Student: Which surface of the target does this minibinder cover? The target is a glutathione transferase from Phlebotominae, the sand flies, and the binder has 94 residues.

Target sequence: MAPLKLYHYPMSPPSRCALLTVRNVKVDAEVITVDLFKKDQLAPEFVKINPQHTVPTIDDNGFVLWESRAIATYLASTKAAGSSLYPNDPKKRAIVDARLYLDQALQIATGAIMYPIHAEGATSIPQDKKDKVYKMLGDLNTFMEGNSYAAGNELTVADLALLATISTAHYPIHSLGETKIPDPPKQRLYKLLGHLNDMMEGQKFVAGDEPTIADFSLLASFSTYYHAGANVRDLRNLMAWYRRCEALPGFQENEKEARAFGQMFKSKISVKDHWDE

Starting binder: GSEDKAELDFLKVAADLAEGALESIIEEYKKEGKDSKLVKLMLGIAVKIFDRLYESAKKFAEKNPKNKQAQEVFKAAKEIHDIGQELYKEVFES

Computed backbone of the complex, before any changes:
């Protein structure tokens, strides 16, 4: 059996979620760095593996999968079956899933904060990037029109993904290198973190008293906000949880990269730590 | 119980994402106006999801009349829905 391949970019919180997952399951893995600053994800060899050219991506002996949360559920289910990382009990699993979707919302709010500051250094946004967004939204709109199902008032996980896409769709169209953090996504981030903090009252980890893949996802996200200077230190349950995560395999690897991201991000913004306390 | 807590958490996240989507649509609308292709695409997708969120949050709040957070999520979902419909009429029907 060849080692699982993880295509990884350390500065990416979704990518670090996959790495944390690899470290917490019993799997032999080759971690391959895909440097997004050098646009290595656009190399024909990688596009052949993942046509969406995103990280994280795994190749598990010919089974290729991308999307950090899908990777986490796959690895927990196949490499750590029966463990508390992704419990089989439907009620416990539902809580883990809910926390994974909370982290998706956090990651979208993060993108909305960071895109204006970390736009690709161009003085204008390339037309091919704009065309990609317009095509993606057009395809999604057509799909919504074509999929009229009789039971159609039920909210699904697919709807959450679409809301996430819509929430940031305009940044690739308009964003240039900003130094000010936009207020709307900043307030949304704080609201979501407040929700998570409240949800953790009386719990050791984000979905209960045992670590799950949701902790890996949220650790990657939260450590990023923490080291980027967000006003999170008064979130008592989250801060206690963050300290408990120190015992998780891969925590120090994640922490190192979250600090590096935080230093880079702070060098580009005009406000002090604790974003407008 | 546990299933109600998980559904409440799911609905809270969905409402926050929907609020974010609405904020982004309004921001784009203020910048580019009602004839913007991007506004039309974003809003056309979003209002259908706002409707689903509203119905799901309403149903959950009706099953949990004493749950204060369920009532708050329903109120937020209704506001997002109402604003989305109002904006939809302005963009597509005027």
């Amino acid at each position: 059996m060849a080692p699982l391949k993880l295509y990884h970019y350390p500065m990416s919180p979704p990518s670090r979620c996959a790495l944390l997952t690899v470290r917490n399951v019993k799997v032999d893995a080759e971690v391959i760095t895909v440097d997004l600053f050098k646009k290595d994800q656009l190399a024909p060899e990688f596009v052949k593996i993942n046509p969406q050219h995103t990280v994280p991506t795994i190749d598990d002996n010919g089974f290729v999968l991308w999307e950090s949360r899908a990777i986490a559920t796959y690895l927990a289910s196949t490499k750590a079956a029966g463990s508390s990382l992704y419990p089989n009990d439907p009620k416990k699993r539902a809580i883990v899933d809910a926390r994974l979707y909370l982290d998706q919302a956090l990651q979208i709010a993060t993108g909305a904060i960071m895109y204006p500051i970390h736009a690709e250094g161009a003085t204008s946004i390339p037309q091919d990037k704009k065309d990609k967004v317009y095509k993606m939204l057009g395809d999604l709109n057509t799909f919504m029109e074509g999929n009229s199902y009789a039971a159609g008032n039920e909210l699904t996980v697919a709807d959450l993904a679409l809301l996430a896409t819509i929430s940031t769709a305009h940044y690739p169209i308009h964003s240039l290198g900003e130094t000010k953090i936009p207020d709307p996504p900043k307030q949304r981030l704080y609201k979501l973190l407040g929700h998570l903090n409240d949800m953790m009252e009386g719990q050791k980890f984000v979905a209960g008293d045992e670590p799950t893949i949701a902790d890996f996802s949220l650790l990657a996200s939260f450590s990023t906000y923490y080291h980027a200077g967000a006003n999170v230190r008064d979130l008592r349950n989250l801060m206690a949880w963050y300290r408990r995560c120190e015992a998780l395999p891969g925590f120090q690897e994640n922490e190192k990269e979250a600090r590096a991201f935080g230093q880079m991000f702070k060098s580009k913004i005009s406000v002090k730590d604790h974003w407008d306390e | 119980g546990s299933e109600d807590k998980a559904e409440l958490d799911f609905l809270k996240v969905a409402a926050d994402l929907a609020e974010g989507a609405l904020e982004s649509i309004i921001e784009e609308y203020k910048k580019e106006g009602k004839d913007s292709k991007l506004v039309k695409l974003m809003l056309g997708i979003a209002v259908k999801i706002f409707d689903r969120l509203y119905e799901s949050a309403k149903k959950f709040a009706e099953k949990n009349p004493k749950n204060k957070q369920a009532q708050e999520v329903f109120k937020a979902a209704k506001e997002i829905h109402d604003i989305g419909q109002e904006l939809y009429k302005e963009v597509f029907e005027s």

Tutor: A mostly helical face with a loop at one side. All the structures and effects here are computed predictions, untested by experiment. Binder helices 1 and 2 cover a hydrophobic patch around the target's Leu160, Leu163 and Ile166 and the loop carrying its Leu155. Polar and charged target residues, including Asp159, His170, Arg188 and Lys191, border the patch.

Student: Take the starting binder as the current lead. What do E23Q and E27K together do to the strength of the complex?

Tutor: Nothing notable, by prediction. On binder helix 1, Glu23 forms a salt bridge with target Arg188, and Glu27 hydrogen-bonds to target His170. Neither replacement keeps a steady contact, and binder Glu28 stops resting against target His174. These links may be worth little because water competes for them. The swaps are not kept.

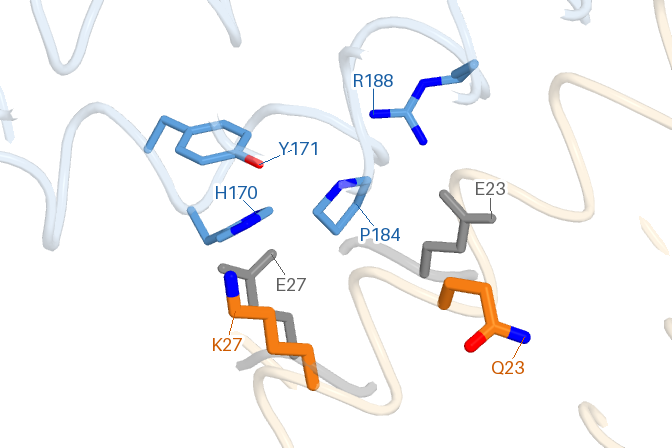
E23Q and E27K, with old side chains in gray, new ones in orange, and target His170, Tyr171, Pro184 and Arg188 in blue. The close-ups each come from a single predicted structure, whose polar contacts are dashed; the description keeps to bonds found in a majority of the models.

Student: Say we engineer Q69E into the binder. Gain, loss, or no real change in binding?

Tutor: No real change is predicted. Position 69 is on binder helix 3, where neither glutamine nor glutamate has a lasting contact with the target. The current lead stays.

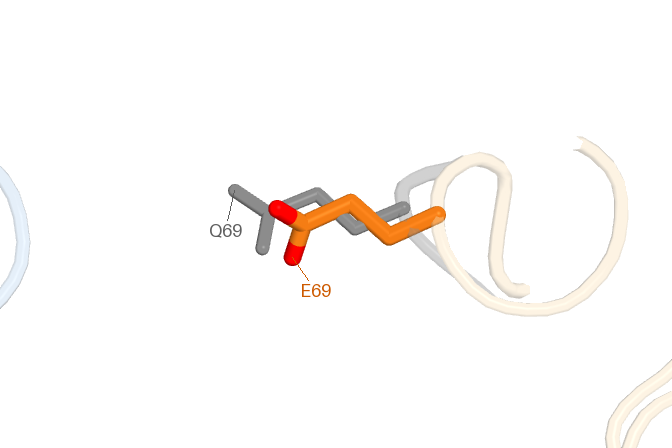
Q69E, with no target residue near enough to be drawn.

Student: Suppose D16E and L53V are present. Does this become a poorer binder?

Tutor: No, it is predicted to be about as good as before. On helix 1, binder Asp16 lies against target Lys191 and Leu192, pairs with that lysine's charge and hydrogen-bonds to target His195. The longer glutamate keeps all but the hydrogen bond. On helix 2, binder Val53 touches target Leu155 just as leucine does. Both swaps preserve the basic chemistry, and neither is carried forward.

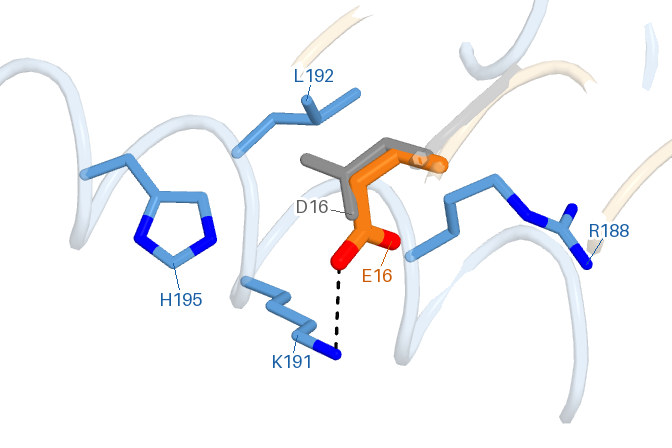
D16E beside target Arg188, Lys191, Leu192 and His195.

Student: Is R52S an upgrade?

Tutor: No, more of a sidegrade in the model. Arg52, on binder helix 2, lies along target Asn153 and Leu155 and forms a salt bridge with target Asp159. The short serine loses the bridge and only grazes the loop, so the bridge seems dispensable here. The current lead keeps its arginine.

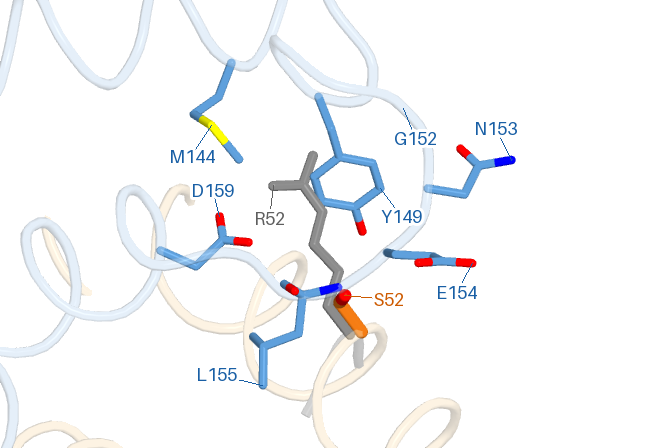
R52S near target Asn153, Leu155 and Asp159.

Student: Any binding penalty from K12R?

Tutor: None is predicted, and no bonus either. Lys12 on binder helix 1 leans on target His195. Arginine does the same and adds a hydrogen bond to it, which may merely replace one to water. The swap is left out.

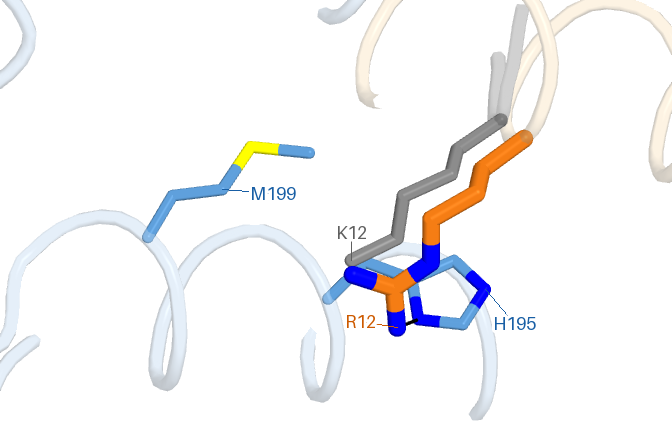
K12R with target His195 and Met199.

Student: After D16E and E27Y, does binding to the target go down?

Tutor: No, predicted binding stays level. Binder Glu16 again keeps the salt bridge to target Lys191 and loses the hydrogen bond to target His195, this time also reaching target Arg188. Binder Tyr27 lies against target His170, replacing the glutamate's hydrogen bond. It looks like an even exchange of polar links for packing, and the current lead stands.

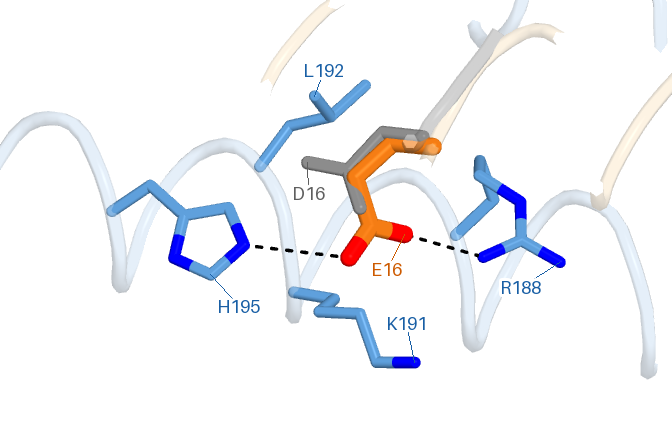
D16E among target Arg188, Lys191, Leu192 and His195.

Student: What do F10L and L53F do to the strength of the complex?

Tutor: Nothing notable, as computed. Phe10 on binder helix 1 nestles among target Leu155, Thr156, Val157 and Leu160, whereas the smaller leucine meets target Ala98 instead. Binder Phe53 retains the contact with target Leu155. Elsewhere, binder Lys59 gains a salt bridge to target Glu154, while binder Ala14, Ala18 and Arg52 lose some packing. Gains might be masking losses, so this doesn't show that the ring at position 10 is expendable. Neither swap is kept.

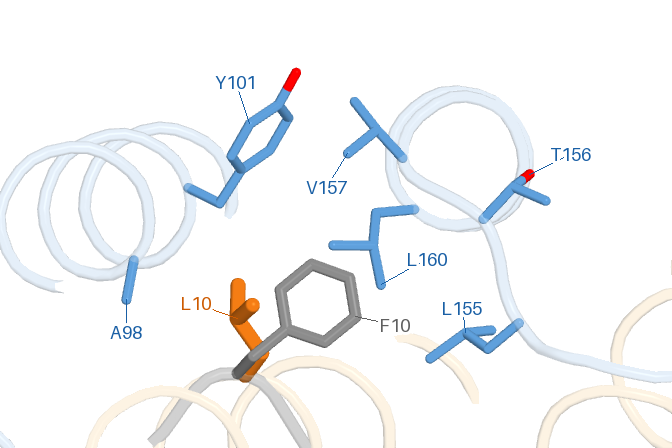
F10L with target Ala98, Leu155, Thr156, Val157 and Leu160.

Student: Say we put in D16W. Gain, loss, or no real change?

Tutor: No real change in predicted binding. Tryptophan gives up the aspartate's salt bridge and hydrogen bond and settles against target His195 and Met199. Binder Glu23 takes over the pairing with target Lys191, which may cushion the loss. Binder Ala6 also meets target Ile95, while binder Val13 and Leu17 part from target Leu102 and Ala105. The current lead is unchanged.

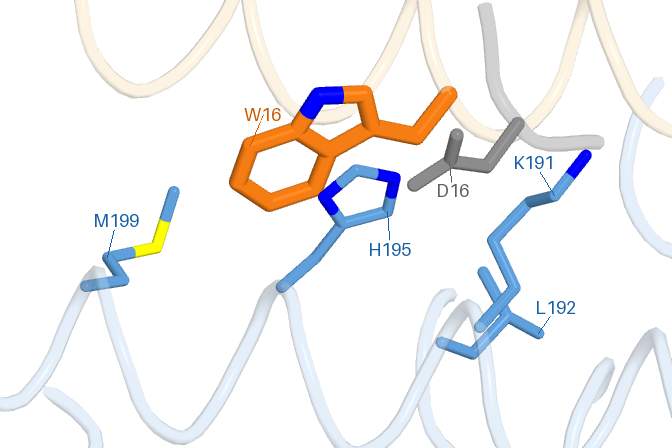
D16W beside target Lys191, Leu192, His195 and Met199.

Student: Suppose a variant has D16L and I49L. Is it a poorer binder?

Tutor: No, it is expected to do about as well. Binder Leu16 touches target Leu192 and His195, and binder Glu23 again picks up target Lys191. On helix 2, binder Leu49 keeps the isoleucine's contacts with target Asp159, Leu162 and Leu163 and adds target Met144. Position 16 appears to accept quite different side chains, but these swaps go no further.

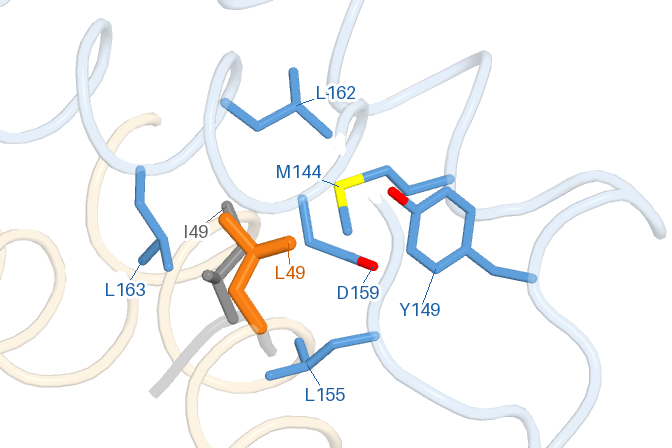
I49L among target Met144, Asp159, Leu162 and Leu163.

Student: Is A21T with E55D an upgrade?

Tutor: No, a predicted sidegrade. Ala21 on binder helix 1 faces target Ile166. Threonine also reaches target Leu163 and Ser167 and hydrogen-bonds to that leucine's backbone. However, binder Asp16, Ala18 and Ile25 lose packing, perhaps because the branched side chain needs more room. On helix 2, the shorter Asp55 only brushes target Asn153, where the glutamate rests. The current lead stays.

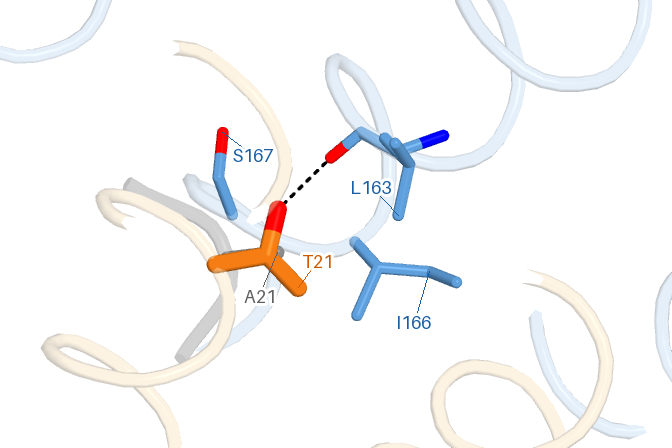
A21T with target Leu163, Ile166 and Ser167.

Student: Any binding penalty from A6W and I45L?

Tutor: None; the prediction is a bonus. Ala6 on binder helix 1 hardly reaches the target, while tryptophan sits against target Ala98. On helix 2, binder Leu45 keeps the isoleucine's contacts with target Leu140, Asn141 and Ile166, trades target Leu137 for Met144, and adds a backbone hydrogen bond to target Asn141.

Binder Val13, Leu17 and Leu41 gain packing too. Target Arg99 loses its salt bridge with binder Asp9, but is also relieved of the nearby positive charge of binder Lys5. A better hydrophobic fit is a plausible reason, though neither swap can take the credit alone. This variant becomes the current lead.

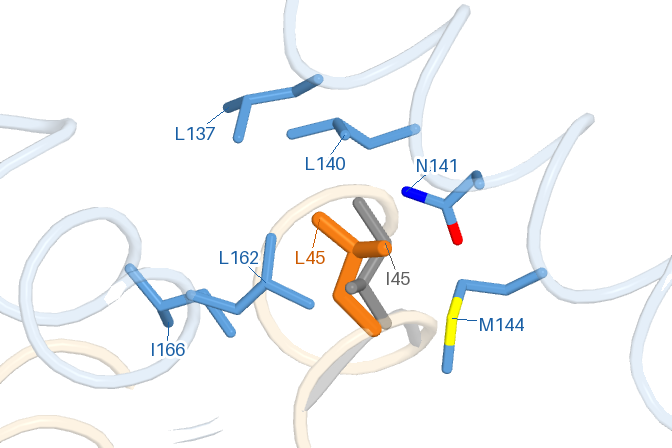
I45L among target Leu137, Leu140, Asn141, Met144 and Ile166.

Student: After adding A18V and R52I, does binding go down?

Tutor: Yes, predicted binding goes down sharply. In the current lead, binder Ala18 on helix 1 touches target Leu163. Binder Arg52 runs along the target loop, hydrogen-bonding to the backbone of its Gly152 and pairing with target Asp159. The variant cannot be placed reliably on the target, so there are no new contacts to read.

Since R52S is tolerated in the starting binder, losing arginine seems an insufficient explanation. Valine may crowd the central patch, or isoleucine may suit the loop poorly, and both are less comfortable in helices than the residues they replace. Both are dropped.

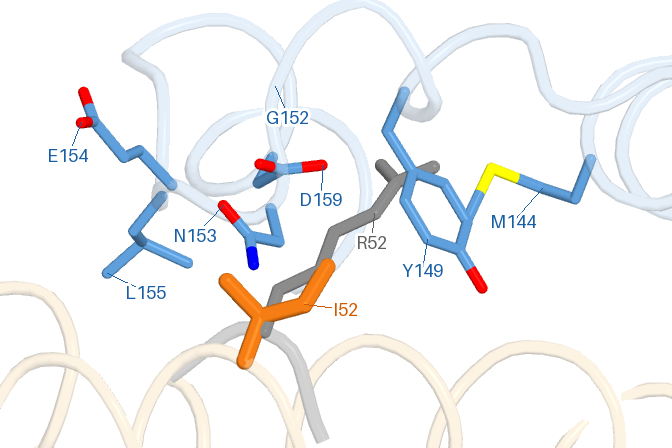
R52I with target Gly152, Asn153, Glu154, Leu155 and Asp159.

Student: What does L45S do to the strength of the complex?

Tutor: Nothing notable, according to the model. Binder Ser45 loses the leucine's reach to target Met144 and Ile166, but still touches target Leu140 and hydrogen-bonds to both the backbone and side chain of target Asn141. Those bonds may make up for the lost packing. The current lead retains Leu45.

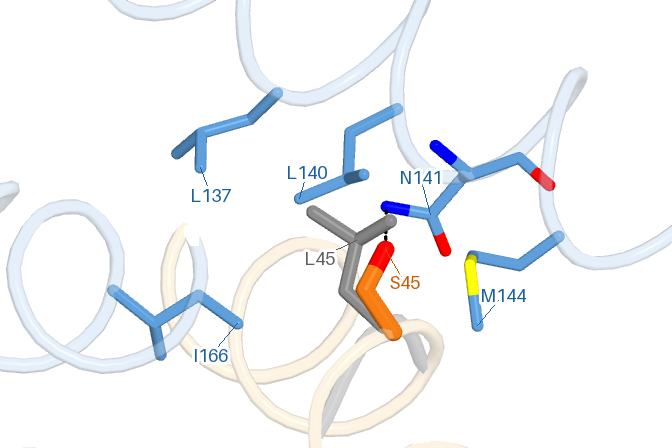
L45S beside target Leu140, Asn141, Met144 and Ile166.

Student: Say we engineer in D9S and S24G. Gain, loss, or no real change?

Tutor: A predicted gain. Both sit on binder helix 1. Ser9 touches target Met199, as the aspartate does. Gly24 gives up the serine's packing and hydrogen bond with target Ser167, and only skims that residue and target His170. The contacts don't explain the gain. Shedding a charge beside methionine or freeing space at position 24 might help, but the effects can't be separated. Both swaps join the current lead.

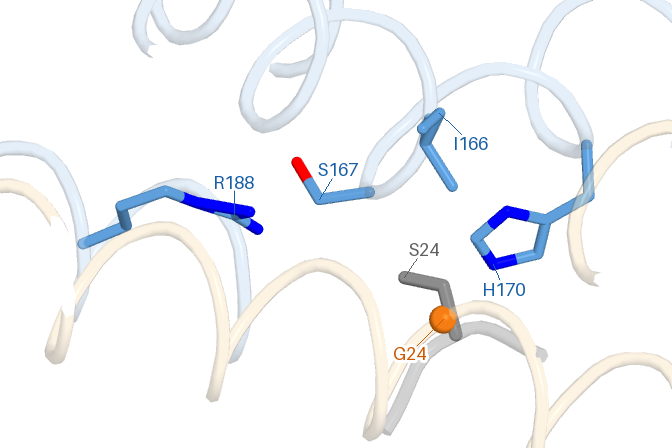
S24G near target Ile166, Ser167, His170 and Arg188.

Student: Suppose E19K is present as well. Does this become a poorer binder?

Tutor: No, it is predicted to be a better one. Glu19 on binder helix 1 forms a salt bridge with target Lys191, while its replacement has no stable partner. Meanwhile, binder Asp16 gains packing against target Lys191, and binder Val13 against target Leu102. The helix may settle better without the bridge, though the contacts leave the reason uncertain. The swap is kept.

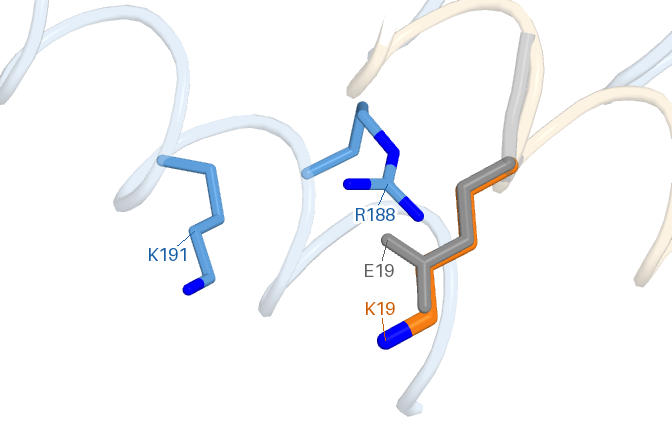
E19K with target Arg188 and Lys191.

Student: Which design is best overall?

Tutor: The current lead, carrying A6W, D9S, E19K, S24G and I45L. It is predicted to bind far better than the starting design, and its interface is modelled with confidence.

Final binder: GSEDKWELSFLKVAADLAKGALEGIIEEYKKEGKDSKLVKLMLGLAVKIFDRLYESAKKFAEKNPKNKQAQEVFKAAKEIHDIGQELYKEVFES

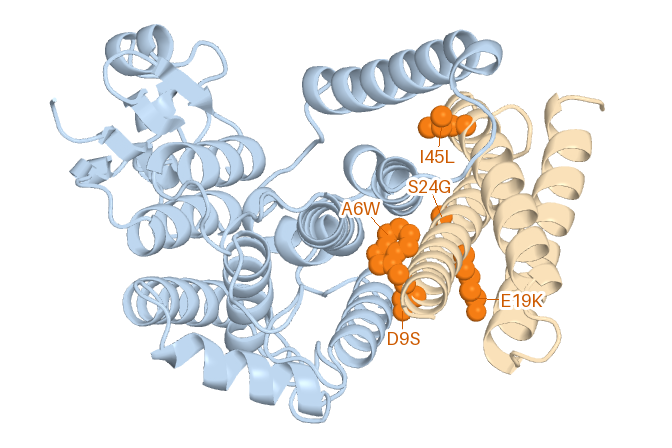
The whole final complex, with the target in pale blue, the binder in pale orange and the side chains that differ from the start as orange spheres.

Student: So what does this target want from a binder?

Tutor: The predictions favor a close hydrophobic fit over the target's Leu160, Leu163 and Ile166. The binder supplies large nonpolar side chains at Phe10, Leu17, Ile25, Met42, Ile49 and Phe50, with smaller ones at Val13, Ala18 and Ala21, and its Leu53 covers target Leu155. Several of these are never varied, so their importance is inferred from contacts.

Around that core, the predictions favor binder Trp6 together with Leu45, although a hydrogen-bonding serine also serves at 45. They also favor the small, uncharged pair Ser9 and Gly24, and lysine over glutamate at 19. Binder position 16 is permissive, and the polar links from positions 23 and 27 appear optional.

Avoid combining valine at 18 with isoleucine at 52, and be cautious about extra bulk facing target Leu163. Avoid judging a design by its salt bridges and hydrogen bonds alone, too: on this surface, predicted binding can stay level when one is added and improve when one is lost.